The target is kinesin light chain from Prymnesiophyceae, possibly a single domain of it.

Target sequence: QLLQDKGDLTRAEALLGEALQGCRETLGDRDPKTLTSINNLSALLYAKGDLDGAEPLLREVVAGFRDTLGDGHPSTLSFIYGLASLLQEQGKLGEAIPLFREELEGCAARYGEEHKET

Starting nanobody, numbered sequentially: QVQLQESGGGLVQTGGSLRLSCKASGRTYRYNVMAWSRQAPGKQREFVASIDLDLDFTYYSGSVKGRFTVSRDNAKETVYLQMNDLKPEDSAVYYCAAARFVHNVFRPERVDYWGRGTQVTVSS

Predicted starting complex, target first:
């Protein structure tokens, strides 16, 4: 039963890898659809427990959204939080803490702008 | 304080369908992913499906892919799980979850908010 679940994830990984390669070739590395495909593969690797495999993919996603949406965009901040959380789970606290701080500060700035009135 | 309220569970025959709803209330702006998990007696809670509220990307576990569909309405306060072709092994308490990132929904301890659950029982 565990092997059946693992087999399903392995097939999903192969399909996602093929889809990602297609997106890179047709849309480019920074296209939102390509970045989403990279994130999906990262999420699958994470679900399999392969944190070391997931990390470089998620770093690429964060860099891509920083470049295309900007550092303060809600989506960019969400992916920064995701990277920080992955690094924390890996025990890489020195790398995780600055990212958590960046996400907190970005969310606080946005919250303050949205709630100036009363 | 986010509160998640599931509804729509019940008893259904094998091959039947159910639609679960999860209504979120409170400060929901801090999470970007809504998900469904389930737990059968004596088993660990397992991931079922998720939706990214900003990008509309969905992800499904292998055991439900092709039979279940996660969706949301335009208000972004309610997420649905349409369950078709139900099997006895789908019987479980189904929990709505909210998280700030998709990876977190695969680890129950990293989920930010859980609902109270709704029972789904599939009879043969």
């Amino acid at each position: 039963q565990l092997l059946q679940d693992k087999g399903d994830l392995t097939r999903a990984e192969a399909l996602l890898g093929e889809a990602l390669q297609g997106c890179r070739e047709t849309l480019g590395d920074r296209d939102p659809k390509t970045l989403t495909s990279i994130n999906n593969l990262s999420a699958l690797l994470y679900a399999k427990g392969d944190l070391d495999g997931a990390e470089p993919l998620l770093r690429e996603v964060v860099a891509g959204f920083r470049d295309t949406l900007g550092d303060g965009h809600p989506s960019t901040l969400s992916f920064i939080y995701g990277l920080a959380s992955l690094l924390q789970e890996q025990g890489k606290l020195g790398e995780a803490i600055p990212l958590f701080r960046e996400e907190l500060e970005g969310c606080a700035a946005r919250y303050g702008e949205e709630h100036k009135e009363t | 304080q986010v509160q998640l309220q599931e509804s729509g569970g019940g008893l259904v025959q094998t091959g039947g369908s159910l639609r679960l709803s999860c209504k979120a209330s409170g400060r929901t702006y801090r999470y970007n992913v809504m998900a469904w998990s389930r737990q059968a007696p004596g088993k660990q809670r397992e991931f079922v499906a998720s939706i990214d509220l900003d990008l509309d990307f969905t992800y499904y576990s292998g055991s439900v892919k092709g039979r279940f569909t996660v969706s949301r309405d335009n208000a972004k306060e309610t997420v649905y799980l349409q369950m078709n072709d139900l099997k006895p092994e789908d019987s479980a308490v189904y929990y709505c979850a909210a998280a700030r990132f998709v990876h977190n929904v695969f680890r129950p301890e990293r989920v930010d908010y859980w609902g109270r659950g709704t029972q789904v029982t599939v009879s043969s």

All structures and changes in binding described here are computational predictions, unconfirmed by measurement.

## Trial 1

The starting nanobody, the first parent sequence, receives N to Y at position 32, L to V at 55, F to Y at 101 and R to P at 107. The original residues touch, respectively, target S78; F79; L58, F79, Y81 and G82; and Y46 and E89. Under these substitutions, predicted affinity drops sharply. No reliable pose emerges, and no single substitution can be blamed.

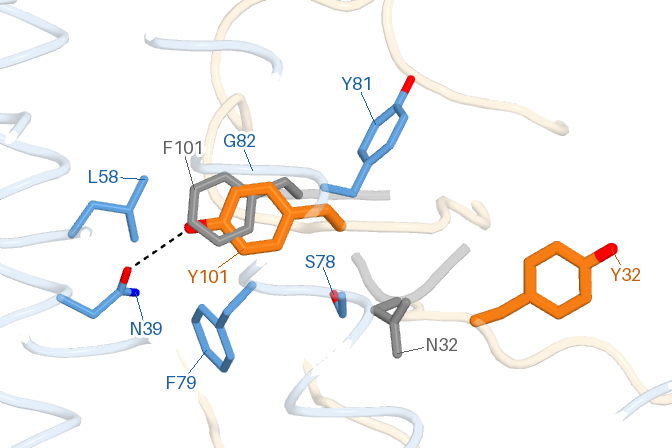
Binder positions 101 (F to Y) and 32 (N to Y) near target S78, F79 and Y81, with old side chains gray, new ones orange and target residues blue. Throughout, dashed lines are the polar contacts of just the one model drawn; the text counts only contacts that most of the models share.

## Trial 2

The substitutions are V to N at position 102, F to V at 106 and R to W at 107. Binder V102 grazes target N39 and A43, while the other two flank target Y46. In this variant, modelled recognition is far poorer than in the parent sequence. Its placement is too uncertain to explain why.

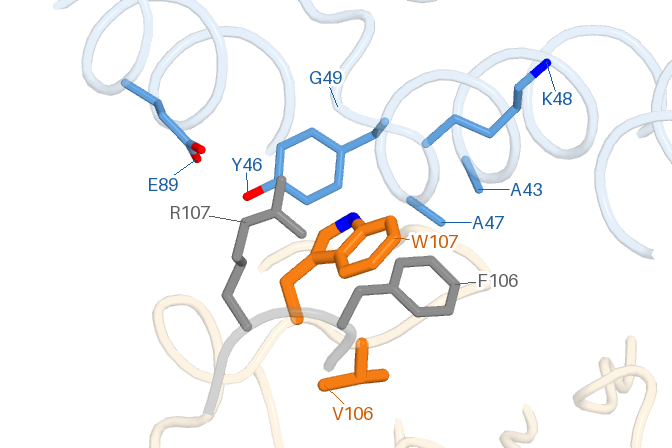
Binder positions 107 (R to W) and 106 (F to V), overlaid on the parent pose near target Y46, A47 and E89.

## Trial 3

This trial combines Y to E at position 59, F to K at 101, R to K at 110 and D to K at 112. Binder Y59 brushes target L9 and L44, F101 lies against the target's L58 patch, R110 forms a salt bridge with target E89, and D112 has no stable contact. Predicted binding suffers. The pose shifts: binder E59 and K101 hydrogen-bond to target N40 and S75, respectively, but both salt bridges to target E89 disappear, perhaps outweighing these gains.

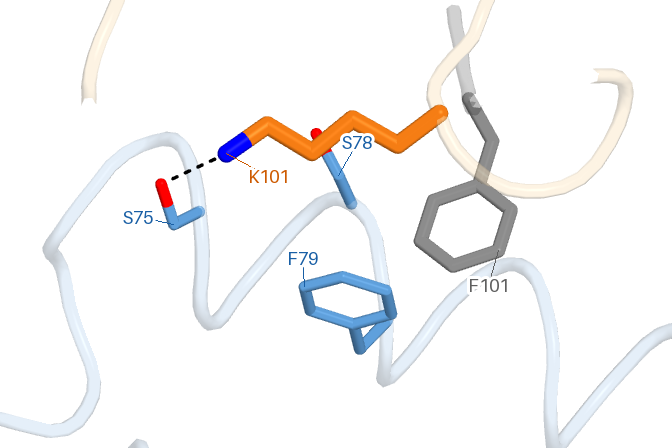
Binder position 101 (F to K) near target S75, S78 and F79, with the parent overlaid on the new pose.

## Trial 4

The binder takes F to L at position 57, R to L at 100 and R to N at 107. The old residues contact target T36 and N40; S78 and Y81; and Y46 and E89. Relative to the parent sequence, the set is predicted to strongly disfavor complex formation. No dependable pose results, possibly in part because a salt bridge is removed.

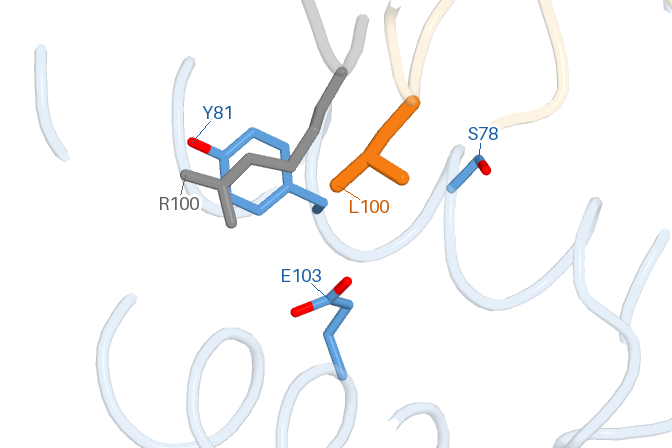
Binder position 100 (R to L) near target S78, Y81 and E103.

## Trial 5

E to R at position 109 replaces a residue without lasting target contact. With this substitution, the target is expected to find the binder a much looser partner. The pose is uncertain, and contacts do not explain the loss.

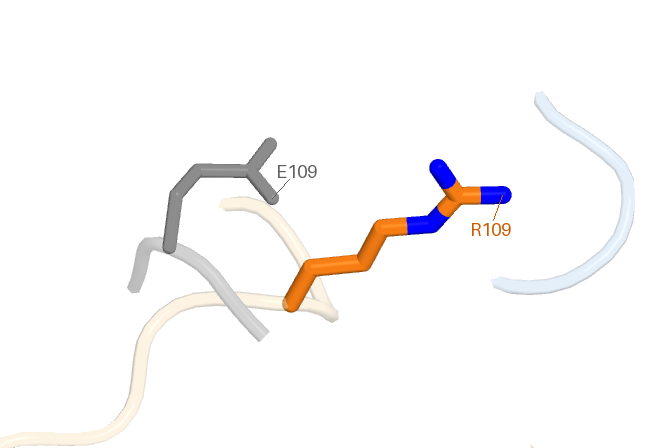
Binder position 109 (E to R), overlaid on the parent pose, with no target residue close enough to draw.

## Trial 6

D to E at position 54 and V to M at 102 accompany E to R at 109. Binder D54 skims target S75, V102 skims target N39 and A43, and E109 has no steady partner. For predicted binding, the combination is beneficial, and it becomes the parent sequence. In a shifted pose, binder E54 meets target P74 and M102 meets target F79, while hydrogen bonds form to target N39, N40 and Y46. The longer side chains may reach better, accommodating an arginine that is unfavorable alone.

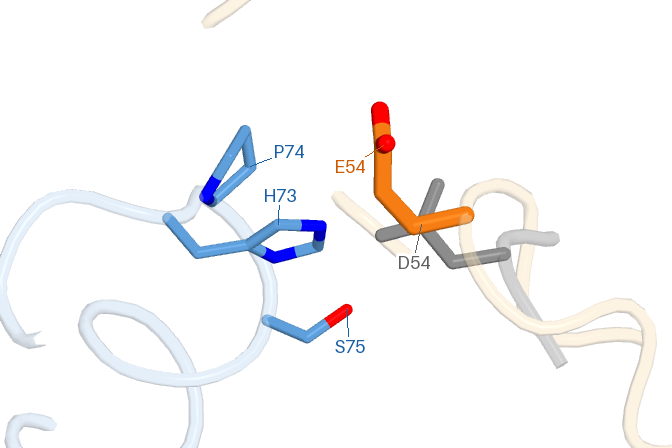
Binder position 54 (D to E) near target H73, P74 and S75.

## Trial 7

The substitutions are Y to F at position 29, L to G at 55 and F to Y at 101. The old residues rest on target Y111; F65 and S75; and the L58 patch. Under these changes, computed affinity falls steeply. The pose differs, with binder positions 29 and 55 disengaged and Y101 hydrogen-bonding to the backbone of target L86. Lost packing plausibly contributes.

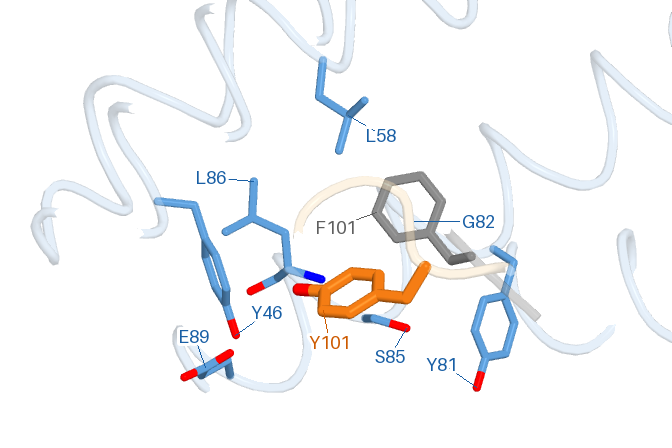
Binder position 101 (F to Y) near target Y46, Y81, S85 and L86.

## Trial 8

F to L at position 106 replaces a ring touching target L3 and A47. In this variant, predicted recognition is poorer than in the parent sequence. Leucine meets target A43 instead, and contacts with target N39, N40 and F79 lapse, suggesting that the smaller residue unsettles other parts of the interface.

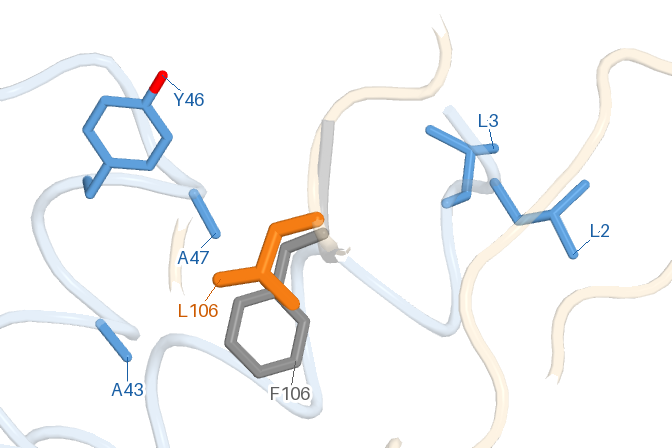
Binder position 106 (F to L) near target L3, A43 and A47.

## Trial 9

F to M at position 57, N to G at 104 and R to K at 110 alter the partners of target T36, Y46 and E89, respectively. Modelled binding suffers severely. No convincing pose is found; losing the asparagine's hydrogen bond may contribute.

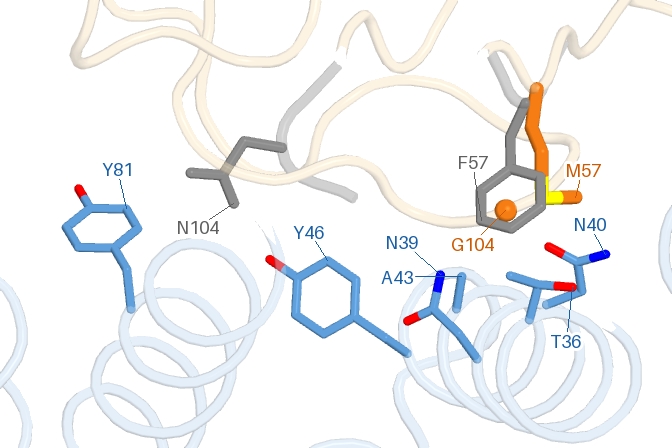
Binder positions 57 (F to M) and 104 (N to G) near target T36, N40 and Y46.

## Trial 10

The binder takes Y to Q at position 29, D to Y at 52, F to L at 101 and H to D at 103. Binder Y29 touches target Y111, D52 nothing consistently, F101 the target's L58 patch, and H103 target N39, S42, A43 and Y46. Relative to the parent sequence, complex formation is predicted to be heavily disfavored. The pose is unresolved, though disrupting the histidine's hydrogen bonds is one possible cause.

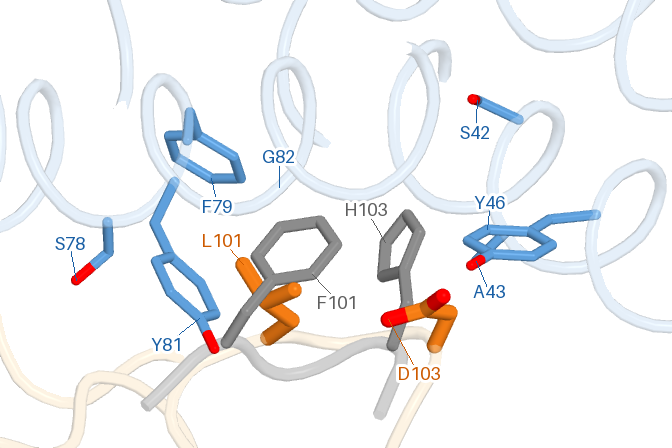
Binder positions 103 (H to D) and 101 (F to L) near target S42, Y46 and F79.

## Trial 11

This trial combines Y to H at position 29, R to N at 100 and R to G at 110. The tyrosine lies against target Y111, and the arginines pair with target E103 and E89. So altered, the binder is expected to be a far looser partner. It has no trustworthy pose, perhaps reflecting the removal of these salt bridges.

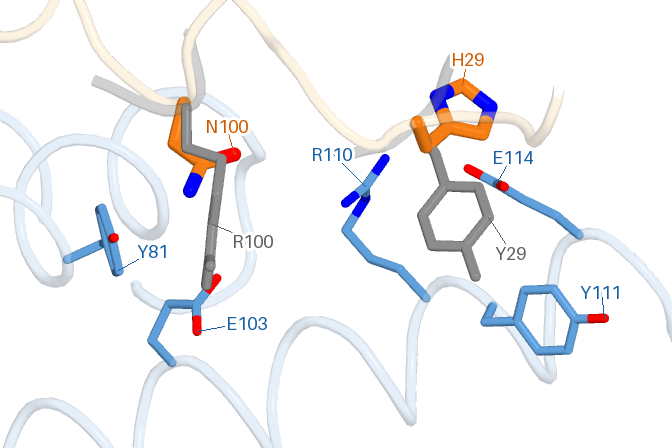
Binder positions 100 (R to N) and 29 (Y to H), overlaid on the parent pose near target Y81, E103 and Y111.

## Trial 12

R to F at position 110 replaces a salt-bridge partner of target E89. As far as predicted binding goes, the substitution is detrimental. Phenylalanine only grazes that glutamate and cannot complement its charge, which likely explains the decline.

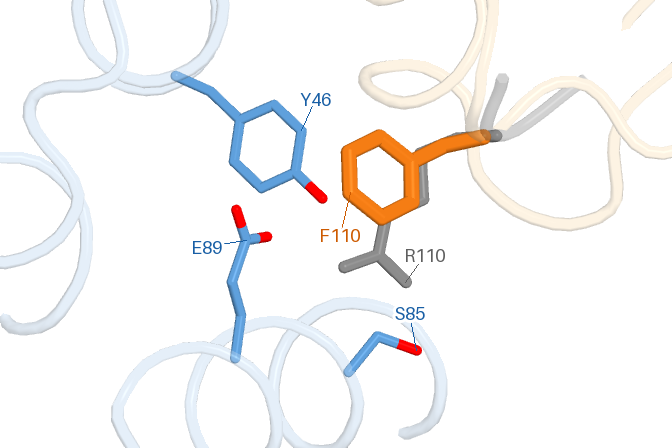
Binder position 110 (R to F) near target Y46, S85 and E89.

## Trial 13

F to S at position 101 replaces the ring contacting target L58, F79, Y81 and G82. Under this substitution, predicted affinity rises, and the variant becomes the parent sequence. Serine hydrogen-bonds to the backbone of target S78. As the pose shifts, binder H103 reaches target L58 and N104 engages target Y81 and S85, although contacts with target N39, N40 and F79 are lost. A small polar residue apparently lets the CDR3 loop settle differently.

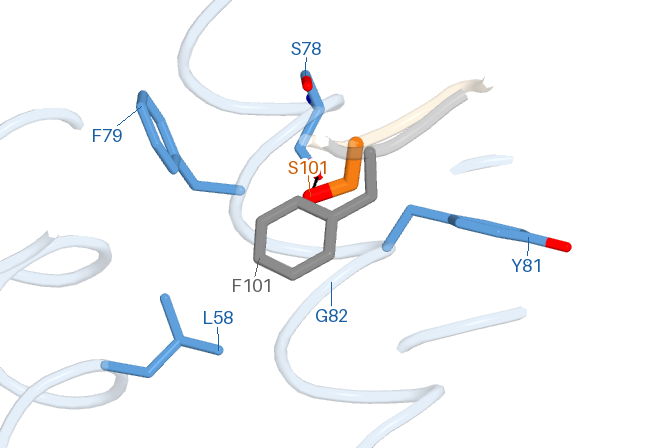
Binder position 101 (F to S) near target L58, S78 and G82.

## Trial 14

The substitutions are Y to S at position 29, E to D at 54 and F to M at 57. The old residues touch target Y111 and H115; P74; and T36. In this variant, computed recognition roughly equals that of the parent sequence, which is retained. Binder D54 keeps target P74 and M57 adds target N39, F65 and F79, but binder S29 makes little contact and the salt bridge to target E103 disappears. Gains and losses may cancel.

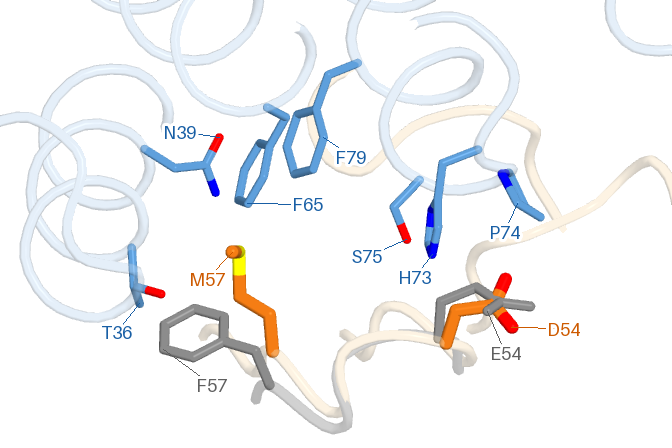
Binder positions 57 (F to M) and 54 (E to D) near target T36, F65, P74 and F79.

## Trial 15

S to D at position 101 replaces the serine bonded to the backbone of target S78. Predicted binding suffers greatly. Aspartate bonds to target N39 instead, and binder N104 loses target Y81 and S85. A carboxylate cannot donate a hydrogen bond as serine does, and its charge probably suits this partly hydrophobic site poorly.

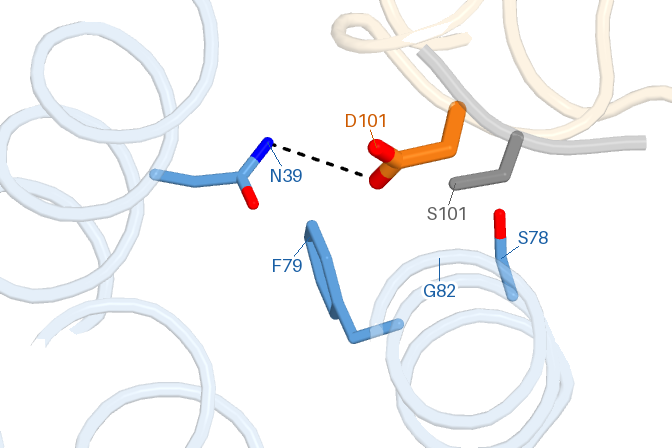
Binder position 101 (S to D) near target N39, S78 and F79.

## Trial 16

The binder takes L to V at position 53, D to G at 56, F to M at 57 and F to L at 106. The first two lack stable contacts; binder F57 touches target T36, and F106 target A43, Y46 and A47. Relative to the parent sequence, the set is predicted to favor complex formation, and it is kept. Binder V53 and G56 remain disengaged, L106 retains target A43 and Y46, and M57 spreads across target T36, N39, F65 and F79. Binder N32 and D52 gain hydrogen bonds to target S75. Flexible methionine may fit this surface better, but its contribution is not isolated, and earlier variants containing it bring no gain.

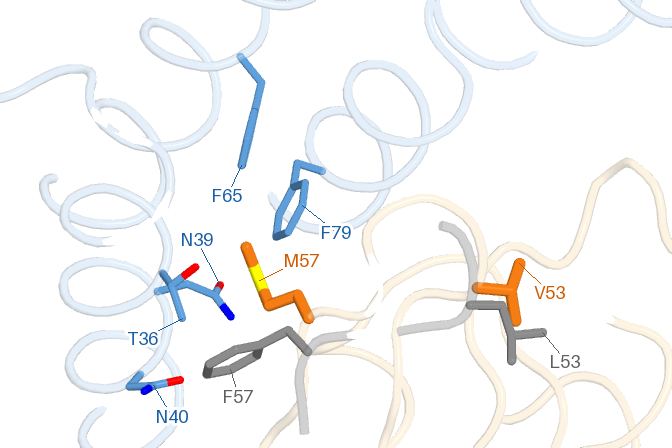
Binder positions 57 (F to M) and 53 (L to V), with target T36, N39, F65 and F79.

## What the predictions favor

The best design carries the substitutions of trials 6, 13 and 16 and is predicted to bind far better than the start, with a confidently modelled interface.

Final sequence: QVQLQESGGGLVQTGGSLRLSCKASGRTYRYNVMAWSRQAPGKQREFVASIDVELGMTYYSGSVKGRFTVSRDNAKETVYLQMNDLKPEDSAVYYCAAARSMHNVLRPRRVDYWGRGTQVTVSS

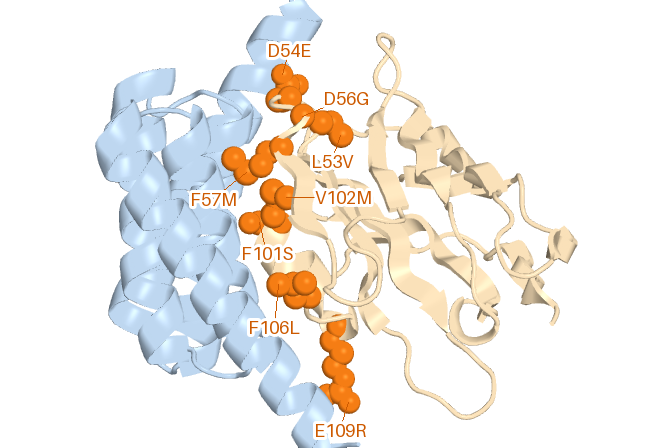
The final complex, with the target pale blue, the binder pale orange and side chains differing from the start as orange spheres.

In the binder's CDR3, the predictions favor a small, neutral hydrogen-bond donor at position 101. Around it, binder H103 packs between target Y46 and L58, N104 bonds to target S85, and arginines at 100, 107 and 110 engage target Y81, E89 and Q88, respectively. Hydrophobic binder residues L55, M57 and M102 cover target F65, L69 and F79, polar N32 and D52 bond to target S75, and aromatic Y29 rests on target Y111. Most of these preferences are inferred from contacts rather than single substitutions.

The predictions disfavor aspartate at binder position 101 and phenylalanine at 110, and every combination replacing one of those interface arginines fares worse. Arginine at 109 and leucine at 106 are unfavorable when introduced alone, so they are supported only alongside the substitutions that accompany them here.